# Fitting a nanobody to the mRNA interferase RelE/StbE

A surface that mixes oily and charged side chains poses a double problem: a binder must cover the hydrocarbon without stranding polar groups away from water. The site considered here, on the mRNA interferase RelE/StbE from Halolactibacillus, spreads such a mixture over helices, a strand and loops. All structures and binding effects below come from computation, and none is an experimental finding.

Target sequence: MYDITFTRHSEKYFKKLKEKPLKKMYKLTLEKIQFNPYSGQQKRGDLSKVYSFDMRYQGVNYEIAYLIIEHPQSKIVVILAGTRENFYEQLKRLI

Starting nanobody: QVQLQESGGGLVQSGGSLRLSCAASRNARFAKIMGWYRQAPGNQRELVASIVKNGNTRYVDSVKGRFTISRDIAENTVYLQMNSLNPEDTAVYYCKGNKWRGFLNYSYWGKGTQVTVSS

Computed backbone of the complex, before any changes:
Amino acid sequence: MYDITFTRHSEKYFKKLKEKPLKKMYKLTLEKIQFNPYSGQQKRGDLSKVYSFDMRYQGVNYEIAYLIIEHPQSKIVVILAGTRENFYEQLKRLI
Amino acid sequence: QVQLQESGGGLVQSGGSLRLSCAASRNARFAKIMGWYRQAPGNQRELVASIVKNGNTRYVDSVKGRFTISRDIAENTVYLQMNSLNPEDTAVYYCKGNKWRGFLNYSYWGKGTQVTVSS
Repeated sequence: MYDITFTRHSEKYFKKLKEKPLKKMYKLTLEKIQFNPYSGQQKRGDLSKVYSFDMRYQGVNYEIAYLIIEHPQSKIVVILAGTRENFYEQLKRLI
Repeated sequence: QVQLQESGGGLVQSGGSLRLSCAASRNARFAKIMGWYRQAPGNQRELVASIVKNGNTRYVDSVKGRFTISRDIAENTVYLQMNSLNPEDTAVYYCKGNKWRGFLNYSYWGKGTQVTVSS
């Protein structure tokens, strides 16, 4: 399994979450990513180094975007999480 | 907080088998995902196998078909059955889990058990 790390941007997002069921859904999804990060969807084009994992919560689509680092030590870098609205544009600004 | 203890290492001839055990202390709950890692001298510590609480497993290619990871939830123990061992399997083997504190994910490791495979 891969170690999970967060960018400053993504860490701030998660620290601000208050809704416990949403936090639980994110943790379950992060555990799936940790177990097999290649089970996520690889992004296209200039974002092809980015993987994402989609979730649905209370009728709203959420997404986690992350990088897979294999060397020198296998880890996941979570770069963005949130609702799908404007997700691609936010992701491009962070890369 | 969580203490992991590996056992079952030792010296074995090529082609032999060993069974490693990893136990958590004091009724500590194992992480949902547990794993076995190994480190040979001069190399980085590498994943060998991992197991999810639901029973899903993953293996690195070099051990597929020879090694089996399993867990006993009632006994709070994770196992690594190692068959058809060869000298390249010689390493210190570590058990690893992860724990959440908020959204921070912390690794915790056992102390390791030596496996030596002679030709």

Numbering runs sequentially along each chain, without an antibody scheme. In the nanobody's CDR3 loop, W100 and F103 lie against the target's helical surface, while K96 forms a salt bridge with target D3. I33 in CDR1 and V52, N56 and R58 in CDR2 gather around target F35. Each mutant is made from, and compared with, the working design, the best so far.

## M34F, G97I and W100H

Swapping in M34F, G97I and W100H weakens predicted binding. Binder M34 and G97 only graze target M1, whereas W100 rests on target I4, K27, L30 and E31 and hydrogen-bonds to E31. Histidine offers less hydrophobic surface, but the mutant cannot be placed reliably, and any of the swaps could be responsible.

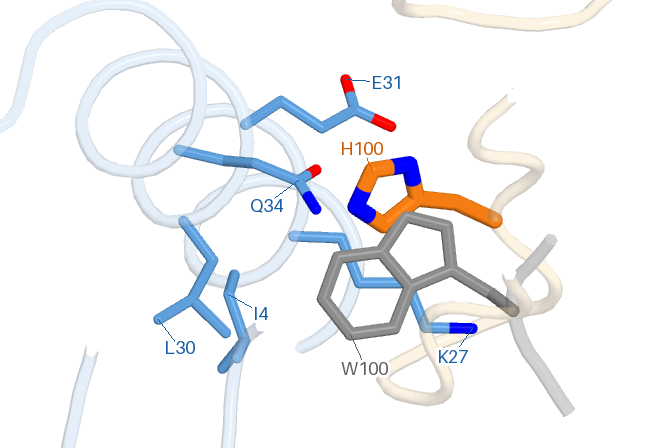
W100H overlaid on the earlier pose, with the old side chain gray, the new one orange and target I4, K27, L30, E31 and Q34 blue. In every panel, a dashed line is a polar contact in that particular model; a bond that most other predictions lack is treated as absent in the text.

## W100T

W100T alone scores below the working design. No dependable complex emerges, but threonine is probably too short to replace an indole that both covers target I4 and L30 and donates a hydrogen bond to E31.

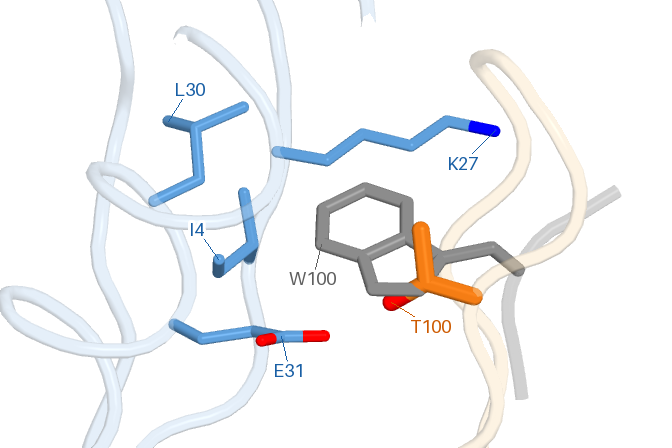
W100T overlaid on the earlier pose, with target I4, K27, L30 and E31.

## G97L and G102R

The calculation disfavors G97L with G102R. Binder G102 hydrogen-bonds through its backbone to target K27. Glycine permits turns that other residues resist, so either swap might distort CDR3, although the mutant's placement is too uncertain to tell.

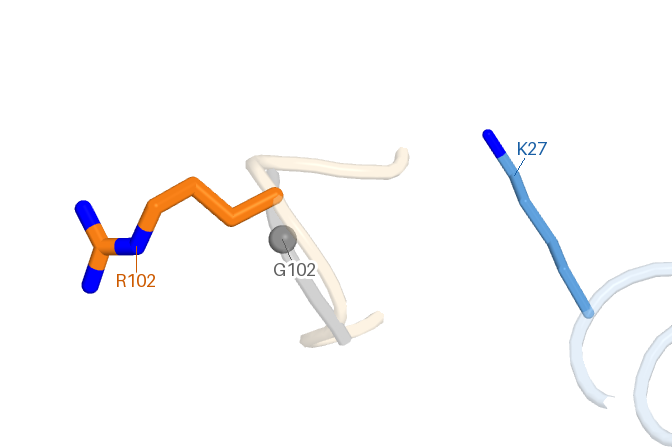
G102R beside target K27.

## I33W, K96Y and F103N

The predicted effect of I33W, K96Y and F103N is negative, and the binding geometry is unresolved. Tryptophan may crowd target M1 and F35, tyrosine lacks the charge that pairs with D3, and asparagine removes a ring seated among target F14, L17, Y26 and L30. These possible costs cannot be separated.

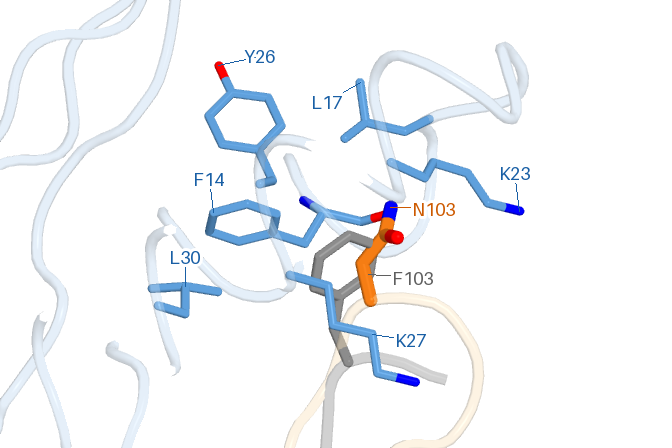
F103N among target F14, L17, K23, Y26, K27 and L30.

## I33L and F103W

With I33L and F103W, the mutant scores far above the working design. Binder L33 keeps target M1, Q34 and F35 but leaves E31. W103 trades target L17 and L30 for K15 and hydrogen-bonds to the F14 backbone, which phenylalanine's ring cannot do. That bond plausibly helps, though contacts also shift elsewhere: binder W100 reaches target F6, and binder K32 loses its salt bridge to E31. Both swaps are carried forward.

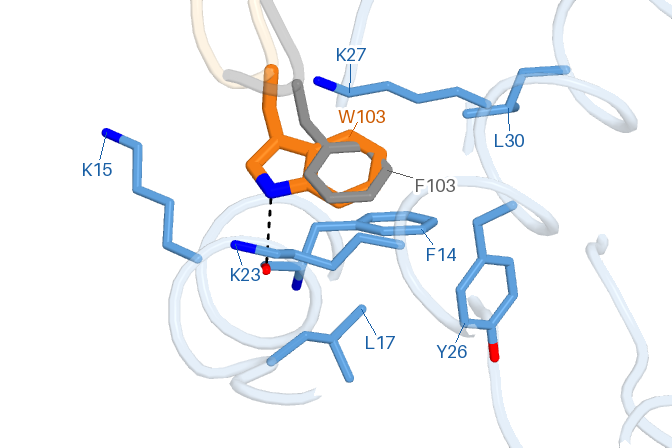
F103W among target F14, K15, L17, K23, Y26, K27 and L30.

## G35I and T57W

G35I with T57W makes predicted binding much weaker. Binder I35 presses closer to target M1, while position 57 still only skims target F35. Binder W100 loses target F6 and S107 loses its hydrogen bond to target D3, suggesting that the added bulk disturbs the fit.

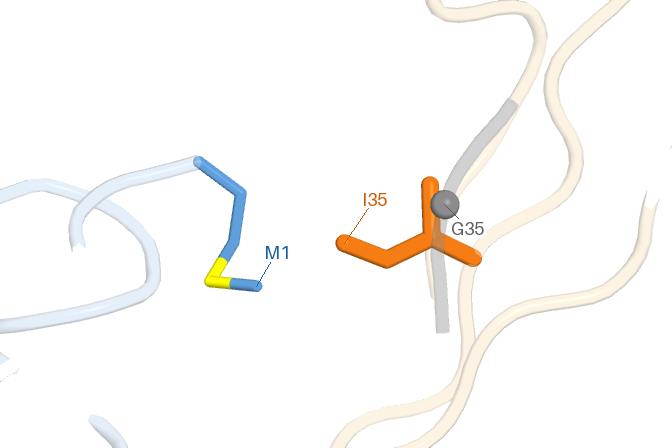
G35I beside target M1.

## W103F and N105S

The pair W103F and N105S is strongly disfavored by the calculation. Binder F103 regains target L17 and L30 but forfeits the bond to the F14 backbone. Serine preserves the hydrogen bond to target Q34 but no longer reaches I4, and binder W100 loses its bond to E31. The result fits a preference for W103 without isolating it.

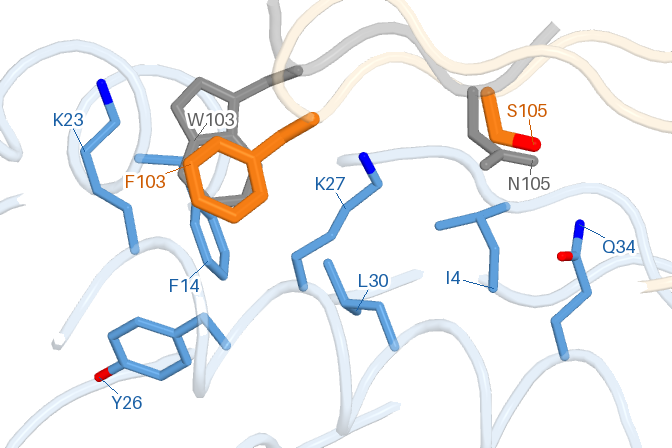
W103F and N105S with target I4, F14, K23, Y26, K27, L30 and Q34.

## K96L, W100Y and W103Q

Together, K96L, W100Y and W103Q score far below the working design. The swaps remove the charge facing target D3 and both indoles that flank target K27. With no trustworthy structure, the loss cannot be apportioned among them.

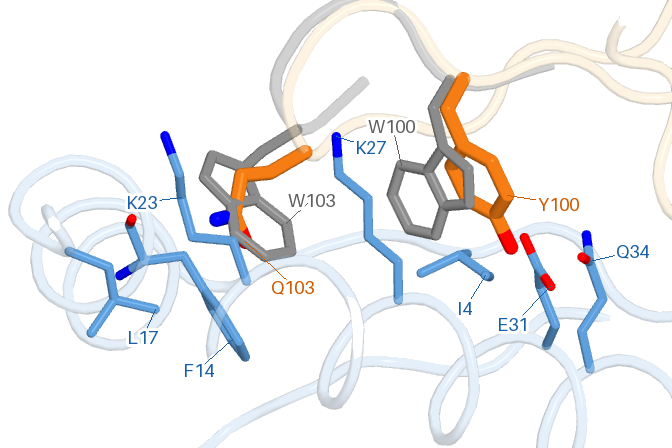
W103Q and W100Y overlaid on the earlier pose, with target residues including I4, F14, K27 and E31.

## R58I

R58I has a negative predicted effect. Isoleucine touches target F35 and N36 as arginine does, and binder W103 gains target L30, so the contacts do not explain the decline.

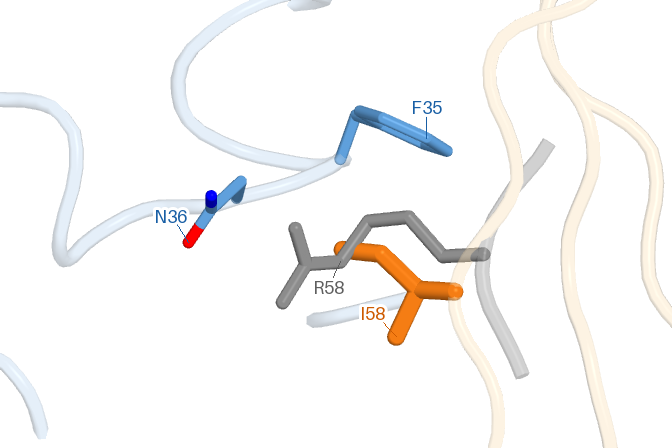
R58I beside target F35 and N36.

## W103Q and N105F

Predicted binding is far weaker with W103Q and N105F, and the mutant's orientation is uncertain. Glutamine lacks the broad ring that lies against target F14 and Y26, while phenylalanine's side chain cannot hydrogen-bond to target Q34. Either loss could matter.

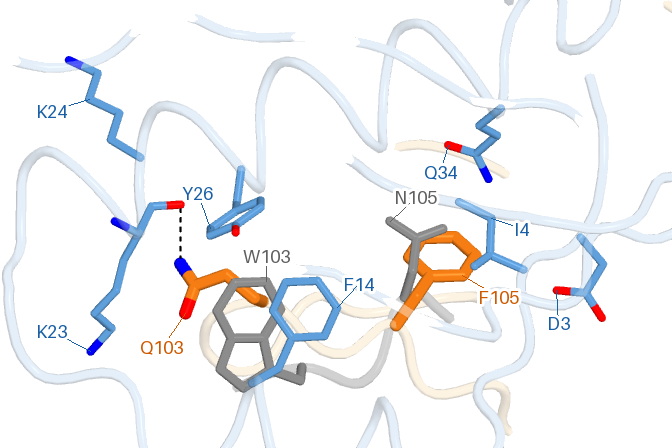
W103Q and N105F with target residues including I4, F14, Y26 and Q34.

## T57M and W100Q

The calculation heavily disfavors T57M with W100Q and yields no reliable arrangement. Binder T57 is marginal to the interface, while W100 covers target I4, F6, K27 and L30. Losing the indole is the likelier cause, since glutamine can donate a hydrogen bond but buries less surface.

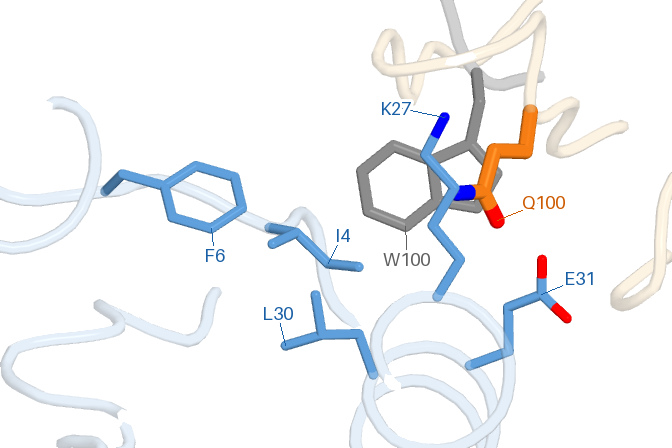
W100Q overlaid on the earlier pose, with target I4, F6, K27, L30 and E31.

## T57N

On its own, T57N scores below the working design. Both residues merely brush target F35, yet binder N56 loses its contact with that ring and S107 its bond to target D3. Threonine's branched side chain may help indirectly by supporting the shape of CDR2.

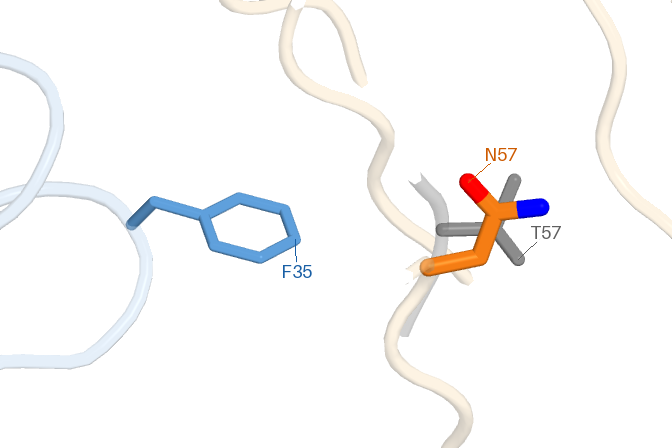
T57N near target F35.

## L33Q and W100Q

L33Q and W100Q have a large negative predicted effect. Polar amides replace the leucine against target M1 and F35 and the indole against I4 and L30. Lost hydrophobic burial is a reasonable inference, though the new contacts cannot be assigned.

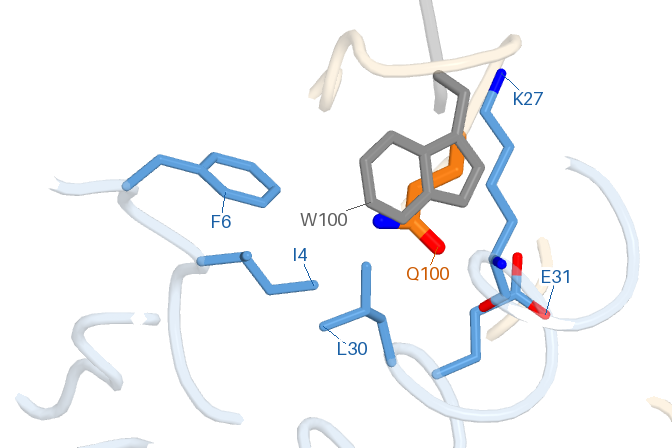
W100Q overlaid on the earlier pose, beside target I4, F6, K27, L30 and E31.

## V52T

V52T strengthens predicted binding. Threonine has nearly valine's shape and likewise leans on target F35. Its hydroxyl may suit a partly exposed position, but no new contact accounts for the gain. T52 joins the working design.

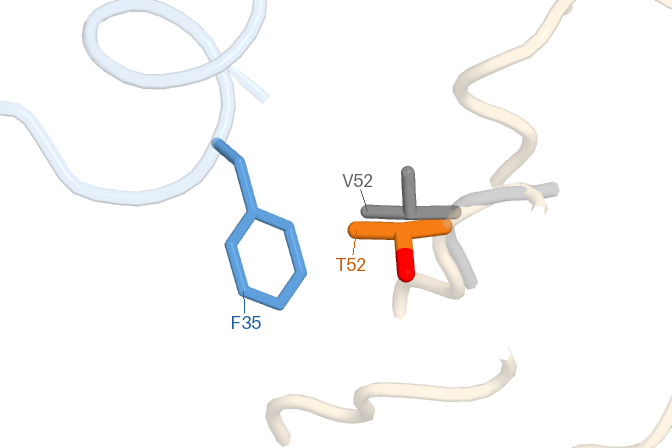
V52T beside target F35.

## K32H, R58I and N98Y

The combination of K32H, R58I and N98Y is favored by the calculation. Where binder K32 and N98 make only glancing contact, H32 meets target E31 and hydrogen-bonds to Q34, and Y98 spreads over target M1, D3 and Q34 and hydrogen-bonds to D3. Binder I58 keeps target F35 but gives up N36 and the bond that arginine makes here to the F35 backbone. Since R58I alone is disfavored in an earlier background, the other swaps probably supply the gain. All three are kept.

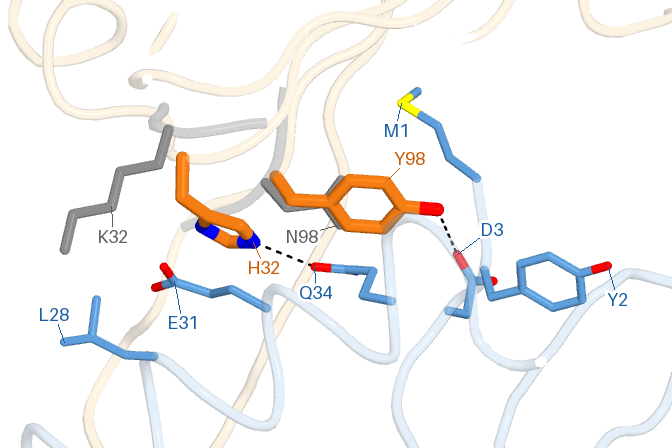
N98Y and K32H with target M1, Y2, D3, L28, E31 and Q34.

## T52V and Y98L

The mutant carrying T52V and Y98L scores far below the working design. Binder V52 still touches target F35 but reverses a favorable swap. L98 retains only target M1, losing Q34 and the hydrogen bond to D3. Both swaps may contribute, and neither is kept.

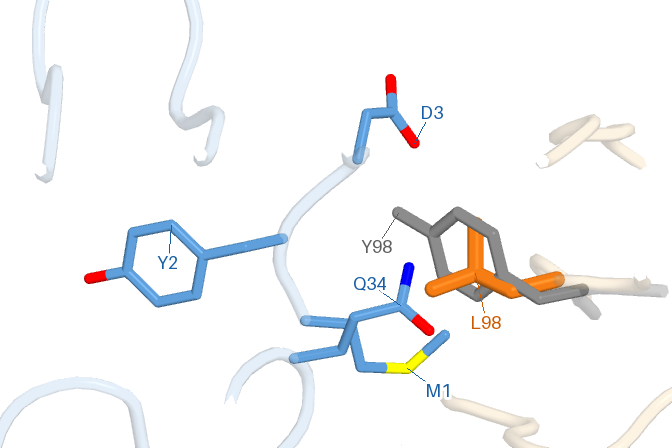
Y98L with target M1, Y2, D3 and Q34.

## The design with K32H, I33L, V52T, R58I, N98Y and F103W

The best design overall carries these six swaps. It scores far above the starting nanobody, and its interface is predicted with confidence.

Final sequence: QVQLQESGGGLVQSGGSLRLSCAASRNARFAHLMGWYRQAPGNQRELVASITKNGNTIYVDSVKGRFTISRDIAENTVYLQMNSLNPEDTAVYYCKGYKWRGWLNYSYWGKGTQVTVSS

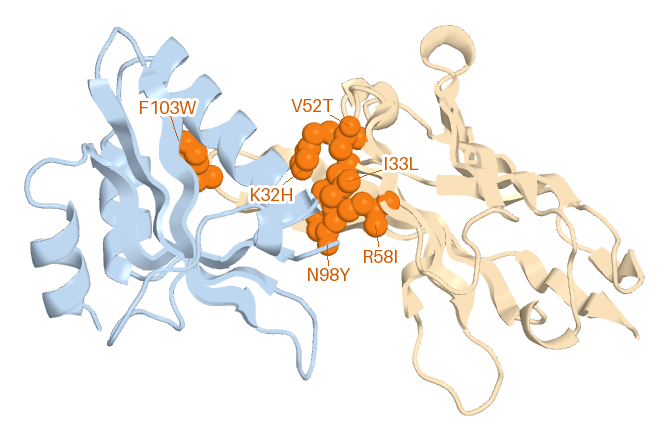
The final complex, with the target pale blue, the binder pale orange and side chains that differ from the start as orange spheres.

## What this target wants from a binder

The predictions favor rings that both cover surface and form hydrogen bonds. Binder W100 lies on target I4, K27 and L30 and bonds to E31. W103 sits among target F14, L17 and Y26 and bonds to the F14 backbone, while Y98 covers target M1 and bonds to D3.

Around these, the favored design pairs a positive K96 with target D3 and offers polar H32 and N105 to target Q34. Modest side chains surround target F35, including leucine at binder position 33 and threonine in preference to valine at 52. Isoleucine at 58 is tolerated but has no demonstrated merit of its own.

The predictions disfavor smaller replacements for either tryptophan and the swaps tried at T57. Mutants that put bulk in place of binder G35, G97 or G102, or that remove K96, also fare poorly, although those swaps appear only in combination.